An antibody Fv against a Thiothrix DUF3558 protein

The target is a DUF3558 domain-containing protein from Thiothrix. Its site combines a patch of strands, a short helix and several loops that carry charged and polar side chains.

Target sequence: MKKYNKIFATVFFLTLLPLSACGKGATEPQAEKASEIKPVDVCNLLTQVEVDSLFGKSVGAGKPDSAVPHVQGCIWPATGIPSFILQVLPAPASVHSSIDPGESYQVIDLEGLGDQAAVAIQQANPQYGTATGVAILGLAKGDYMVTLSPVRLDIQESSPQFELLKKLANNAVQKL

Starting Fv: VH: EVQLVQSGPELKKPGASVKVSCKASGYNFKWGRMNWVRQAPGQGLEWMGWINTLDHDPTYADDFKGRFVFSLDTSVSTAYLQISSLKAEDTAVYYCEREGKRYNWGQGTLVTVSS VL: DIQVTQSPSSLSASVGDRVTITCITSTDIYSNLNWYQQKPGKVPKLLISGASSLQPGVPSRFSGSGSGTDFTLTISSLQPEDVATYYCLQKYSLPKTFGQGTKVEIK

Backbone model:
Amino acid sequence: MKKYNKIFATVFFLTLLPLSACGKGATEPQAEKASEIKPVDVCNLLTQVEVDSLFGKSVGAGKPDSAVPHVQGCIWPATGIPSFILQVLPAPASVHSSIDPGESYQVIDLEGLGDQAAVAIQQANPQYGTATGVAILGLAKGDYMVTLSPVRLDIQESSPQFELLKKLANNAVQKL
Amino acid sequence: EVQLVQSGPELKKPGASVKVSCKASGYNFKWGRMNWVRQAPGQGLEWMGWINTLDHDPTYADDFKGRFVFSLDTSVSTAYLQISSLKAEDTAVYYCEREGKRYNWGQGTLVTVSS
Amino acid sequence: DIQVTQSPSSLSASVGDRVTITCITSTDIYSNLNWYQQKPGKVPKLLISGASSLQPGVPSRFSGSGSGTDFTLTISSLQPEDVATYYCLQKYSLPKTFGQGTKVEIK
Repeated sequence: MKKYNKIFATVFFLTLLPLSACGKGATEPQAEKASEIKPVDVCNLLTQVEVDSLFGKSVGAGKPDSAVPHVQGCIWPATGIPSFILQVLPAPASVHSSIDPGESYQVIDLEGLGDQAAVAIQQANPQYGTATGVAILGLAKGDYMVTLSPVRLDIQESSPQFELLKKLANNAVQKL
Repeated sequence: EVQLVQSGPELKKPGASVKVSCKASGYNFKWGRMNWVRQAPGQGLEWMGWINTLDHDPTYADDFKGRFVFSLDTSVSTAYLQISSLKAEDTAVYYCEREGKRYNWGQGTLVTVSS
Repeated sequence: DIQVTQSPSSLSASVGDRVTITCITSTDIYSNLNWYQQKPGKVPKLLISGASSLQPGVPSRFSGSGSGTDFTLTISSLQPEDVATYYCLQKYSLPKTFGQGTKVEIK
């Protein structure tokens, strides 16, 4: 079983999340284990000036995007169709593998950012009506990974907006 | 391990609506595309379209434009297929299928439309 | 839309026989074709992607070949567990299009 705390037996009936052991006798492995992540105010990992700079205009505060304790994010703008999504996740063994959406994308490792970083670039396919562009930037440092997804911002790998995106990823992960 | 678990079978009358869910686990749901595939009883497979889980943008094959709506709730890693104004010919098994490294399939949801 | 014609619609063969199923597309799709297996009462399973790339865990008796408009799935030595309906899918352009299926049975 996966595990999380101590306490007397009532915790067992309430179902928790961890491992440990206790007096004498508990269990669990295998799972691999993803460390539990403390609650994070994801929308405050970037300042409003930083977000507005990415959009090239004022977009107001973001909206938290998390219904479960282990997935934490923020979406901008707060209303309407999402254009930019920031998430905080446990650091994976490989950022490259963890952000790879599949065969329509090329994933490129990025040097000099955090412990590991990579970017997934959508490949143009006229038969699918898609254009080349940055889809997901992932950056891991310590126990955390941040992902920045400019889902409706047209950001090209060679653009100043991509350099800004990398700077924002670093600024966000440093606050964790 | 990647899993797609679909909601249970539905029995509906003509004119009703149904919403089929496809809950994903074992990967970051926001990445890739989710396909929907229909199989009427005794028939072959038919691609209905897909939804891009990054930007929530659906694409429908022509026969499925109108009464069929793909949507997502990324907070619970779930894709949805909603069918409105159900007709008897909508009776089928509906599959979700993930575009990804291994092309995972849900177990299918039988929707039966009968008066 | 790209039309995909699969043949034969059904076949019956003995254990150990070599089985060949073909798909022909109405336009050049290069190598953008997948093969799926659907055993009775089960969900479809991808066997081969990109015309010829065998998926992990699929027995080596399965192989795919072809490019352009003509594609073949081959089972080199049919086994009892290969009883299924096989489908090809073109994934070159939207809408994606399945072949009609080939039902394989044991004599």

Antibody residues are marked HC (heavy chain) or LC (light chain), and unmarked residues belong to the target. Numbering runs sequentially along each chain, not by an antibody scheme. All structures and effects here are computed predictions, not measurements. Each mutant is built on and compared with the reference, the best design so far.

The first swap is HC R33S in CDR-H1, where the arginine hydrogen-bonds to S104 in a target loop. It is predicted to impair binding, and the mutant cannot be placed reliably on the target. Serine is probably too short to make the same bond.

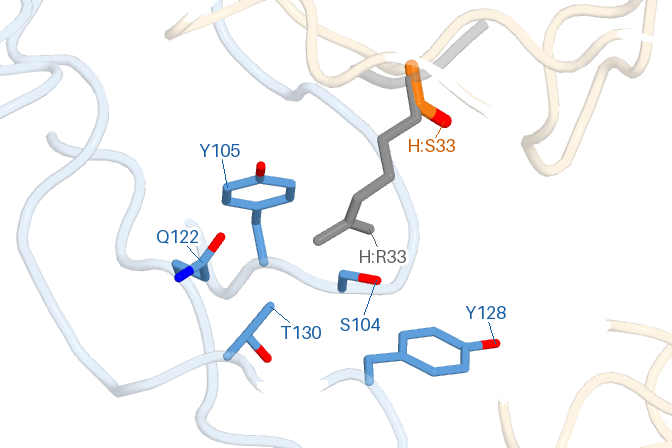
HC R33S laid onto the reference pose near S104 and Y128, with the old side chain gray, the new one orange and target residues blue. Only one of the repeated predictions is pictured each time, with dashes for its possible hydrogen bonds; a bond that most other predictions lack is treated as absent in the text.

The next mutant combines HC R33Q with LC S93T and LC L94D in CDR-L3. Besides the arginine's bond to S104, this touches LC S93, which rests on Q127, and LC L94, which rests on Y128. Predicted affinity falls, and no dependable pose emerges. Replacing a leucine with a carboxylate beside an aromatic ring could be costly, but the three effects cannot be separated.

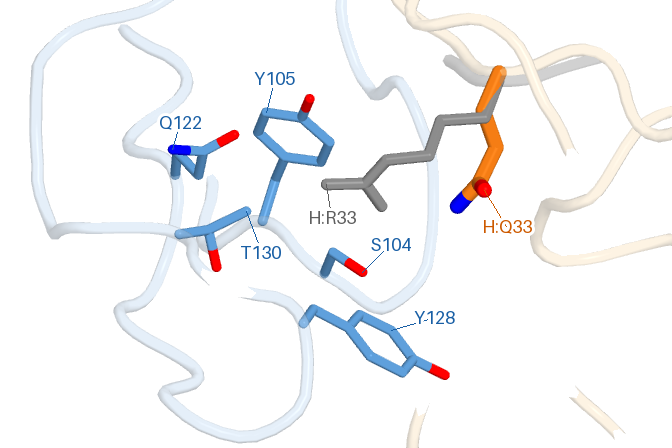
HC R33Q laid onto the reference pose near S104, Q122 and Y128.

HC R33N puts a short amide in place of the arginine that bonds to S104. This mutant is predicted to bind more weakly, again with an uncertain pose. A polar group alone seems insufficient here; arginine's reach, its charge or both may matter.

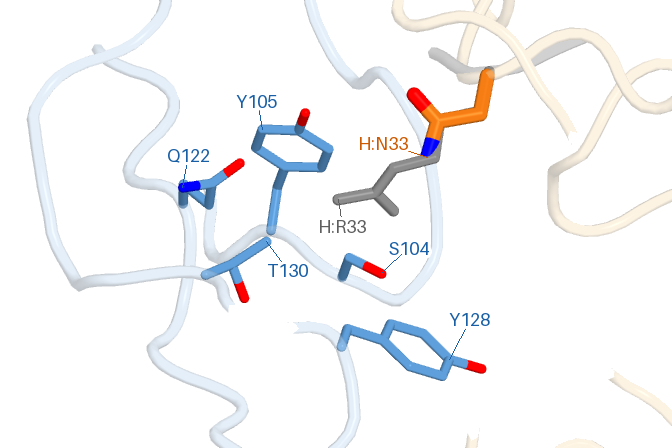
HC R33N laid onto the reference pose near S104, Y105 and T130.

HC E99D shortens a CDR-H3 acid that lies close to the like charge of E103. The swap is predicted to stabilize the complex, and the mutant becomes the reference. The aspartate only grazes P101, while HC G100 gains a backbone-to-backbone hydrogen bond with E103 and HC D57 settles against R152. Drawing the carboxylate back probably eases repulsion and lets the loop approach.

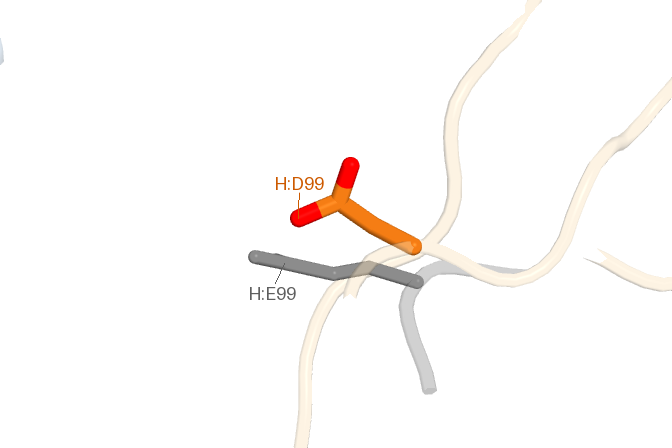
HC E99D with the earlier binder laid onto the new pose and no target residue near enough to draw.

HC W31F, HC T53G and HC D55S come together. The tryptophan, in CDR-H1, lies across S98, I99, P101, I136 and T147. In CDR-H2, the threonine has no lasting contact and the aspartate forms a salt bridge with R152. Predicted affinity rises, and all three swaps are carried forward.

The pose shifts. HC F31 sits on I99, I136 and T147, HC G53 stays out of contact, and HC S55 brushes V151. HC L54 now meets S149 and HC K101 pairs with D100, while HC D57 leaves R152. A smaller ring may seat better on this largely nonpolar patch, though this mutant cannot assign the gain to any one swap.

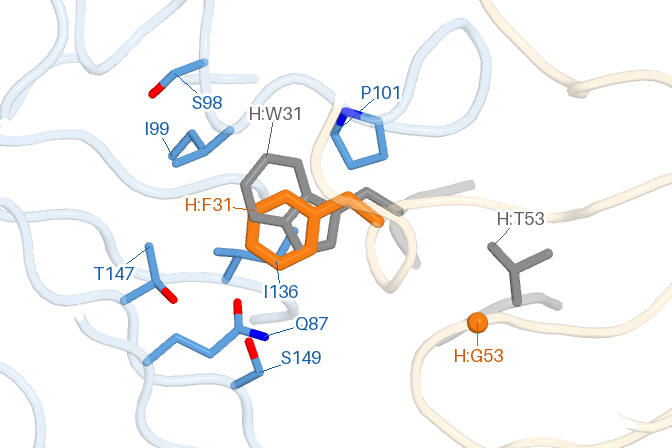
HC W31F and HC T53G, shown with I99, P101, I136 and T147.

HC F31A removes the ring that covers I99, I136 and T147. It is predicted to be severely damaging, and the docking becomes unreliable. A methyl group presumably leaves most of that hydrophobic surface uncovered.

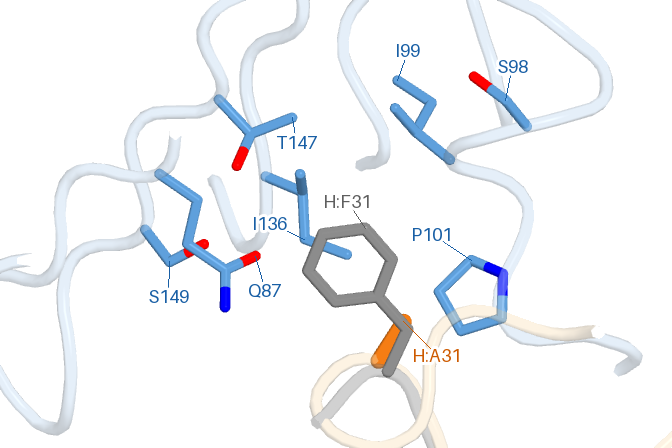
HC F31A laid onto the reference pose near I99, I136 and T147.

HC R102N replaces a CDR-H3 arginine that has no steady contact with the target. The swap is predicted to improve binding and joins the reference. The asparagine makes no steady contact either, but the pose moves and HC K101 loses its salt bridge with D100. The contacts do not explain the gain, which may come indirectly through loop shape.

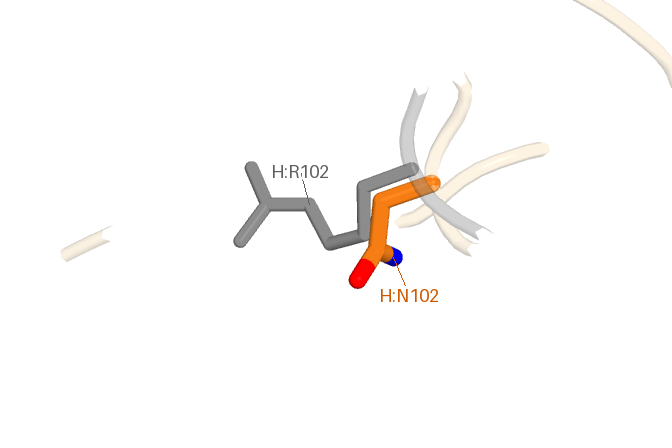
HC R102N, with no target residue close enough to appear.

HC F31N exchanges the ring on I99, I136 and T147 for a small polar side chain. Predicted affinity falls steeply, with no trustworthy pose. An amide would likely pay to shed its water against the isoleucines and offer little packing in return.

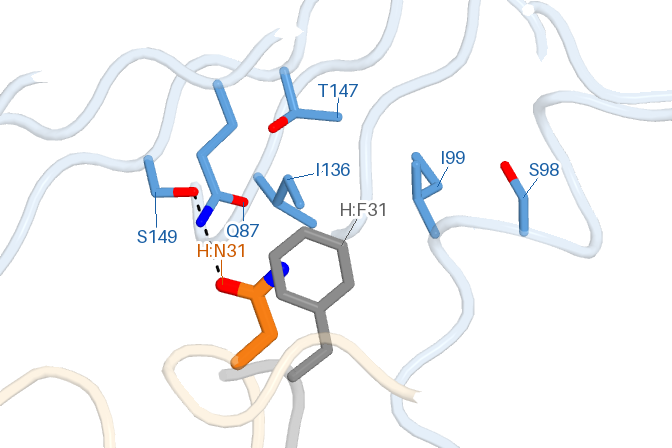
HC F31N beside I99, I136 and T147.

Another mutant carries HC G26I, HC F31I and LC Y92N. The CDR-H1 glycine makes no regular contact, the phenylalanine covers the I99 patch, and the CDR-L3 tyrosine leans on Q127. It is predicted to bind far more weakly, and its placement is uncertain. A branched side chain may be a poor substitute for a flat ring, but losing the glycine's flexibility or the tyrosine's contact could also be responsible.

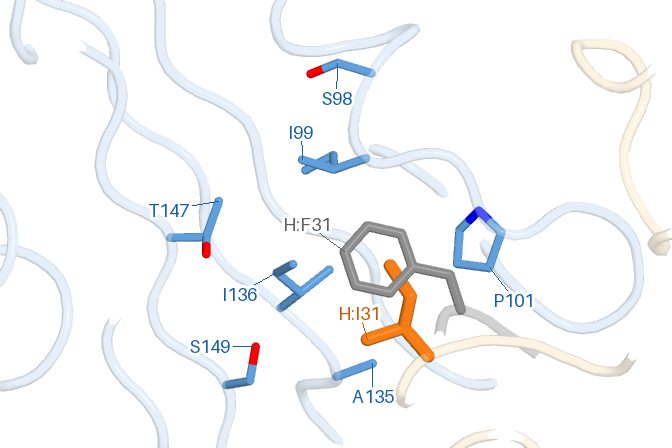
HC F31I beside I99, P101, I136 and T147.

HC D99A removes the acid that only grazes P101. This is predicted to destabilize the complex greatly. The alanine forms a backbone hydrogen bond with E103, HC K30 reaches A67, HC F31 reaches P101, and HC R33 bonds to Q122. However, LC K91 loses its salt bridge with E103. Relieving repulsion therefore seems only part of the story at HC 99: the short acid may also help position the neighboring lysine.

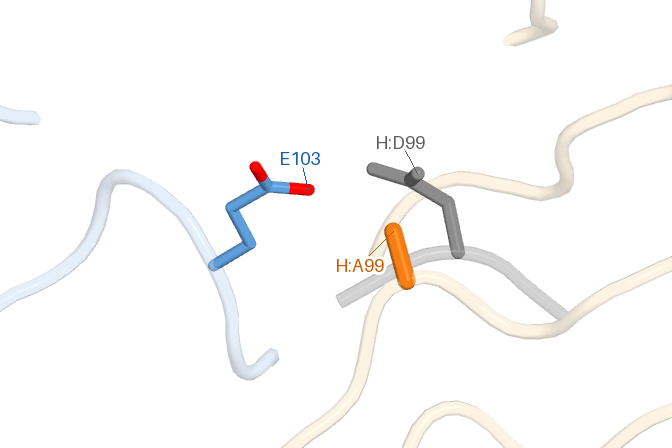
HC D99A beside E103.

HC F31W returns tryptophan to the position where phenylalanine covers I99, I136 and T147. It is predicted to impair binding severely. The indole recovers S98 and P101 and keeps the other contacts, so lost packing is no explanation. The larger ring may fit poorly in the current pose. This supports phenylalanine in this background, without proving that it drove the earlier triple mutant's gain.

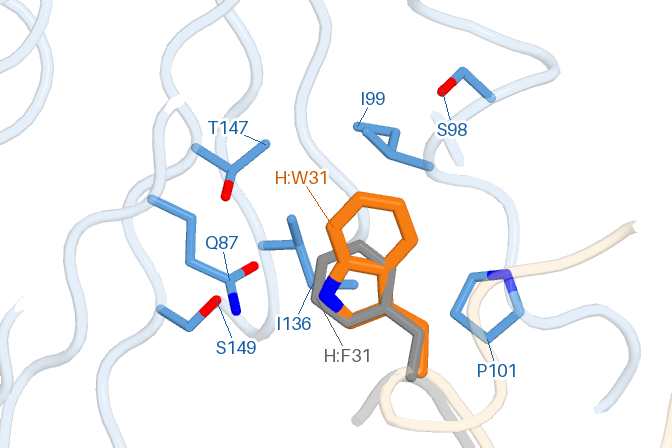
HC F31W beside S98, I99, P101, I136 and T147.

LC Y30G strips the side chain from a CDR-L1 tyrosine with no persistent target contact. The swap is predicted to be advantageous and is kept in the reference. The glycine also stays clear of the target, so the contacts offer no reason; a change in loop flexibility is one possibility.

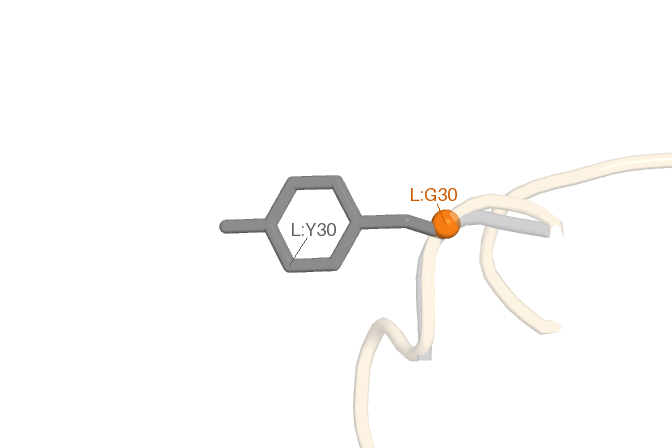
LC Y30G with the earlier binder laid onto the new pose and no target residue within drawing range.

HC K30F replaces a CDR-H1 lysine that forms a salt bridge with D65 and lies against I85. The mutant is predicted to bind more weakly. The ring contacts A67, I85 and Q87, and HC L54 gains I136, but the salt bridge is gone and HC K101 slips off P101 and G102. The added packing apparently does not repay those losses.

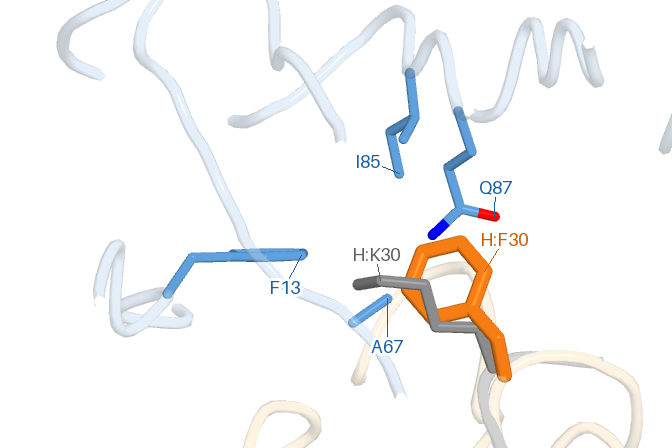
HC K30F near A67, I85 and Q87, with the earlier binder laid onto the new pose.

LC S93L enlarges the serine that rests on Q127. Predicted affinity falls. The leucine touches the same glutamine and finds no new partner, so it may simply add hydrophobic bulk beside a polar side chain.

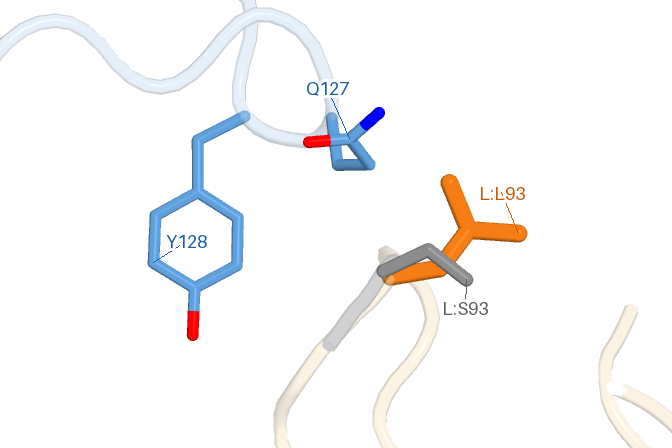
LC S93L beside Q127 and Y128.

The best design overall is the reference reached with LC Y30G, which also carries HC W31F, HC T53G, HC D55S, HC E99D and HC R102N. It is predicted to bind far more tightly than the start, with a confidently modelled interface.

Final Fv: VH: EVQLVQSGPELKKPGASVKVSCKASGYNFKFGRMNWVRQAPGQGLEWMGWINGLSHDPTYADDFKGRFVFSLDTSVSTAYLQISSLKAEDTAVYYCERDGKNYNWGQGTLVTVSS VL: DIQVTQSPSSLSASVGDRVTITCITSTDIGSNLNWYQQKPGKVPKLLISGASSLQPGVPSRFSGSGSGTDFTLTISSLQPEDVATYYCLQKYSLPKTFGQGTKVEIK

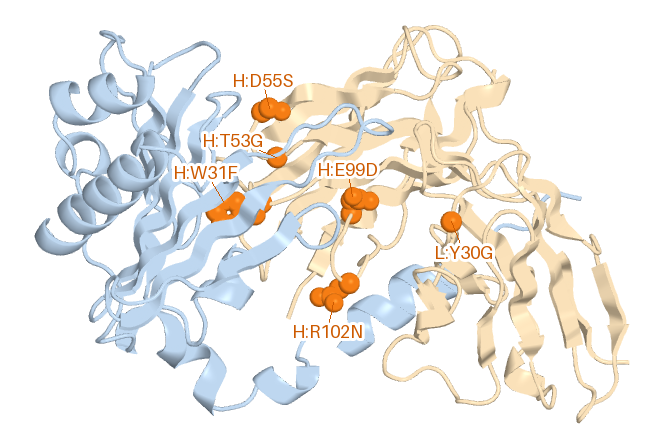
The whole final complex, with the target pale blue, the binder pale orange and side chains that differ from the start as orange spheres.

For this target, the predictions favor a hydrophobic anchor surrounded by complementary charges. HC 31 wants phenylalanine against I99, I136 and T147, and HC 30 wants lysine facing D65. Around E103, they favor aspartate at HC 99, with LC K91 supplying a salt bridge and HC G100 and HC Y103 hydrogen bonds. Arginine is preferred at HC 33, although that was tested only in the starting design and its bond to S104 is not among the final contacts.

The modelled interface also has HC W50 and LC L94 on Y128, LC Y92 and a small LC S93 on Q127, HC D57 paired with R152, and HC K101 bonded to the backbone of S97 and D100, though most of these were never varied alone. Away from direct contact, smaller residues are favored at HC 102 and LC 30. The predictions argue against a small, polar or oversized residue at HC 31, lengthening or removing the acid at HC 99, trading the HC 30 salt bridge for packing, and adding hydrophobic bulk at LC 93.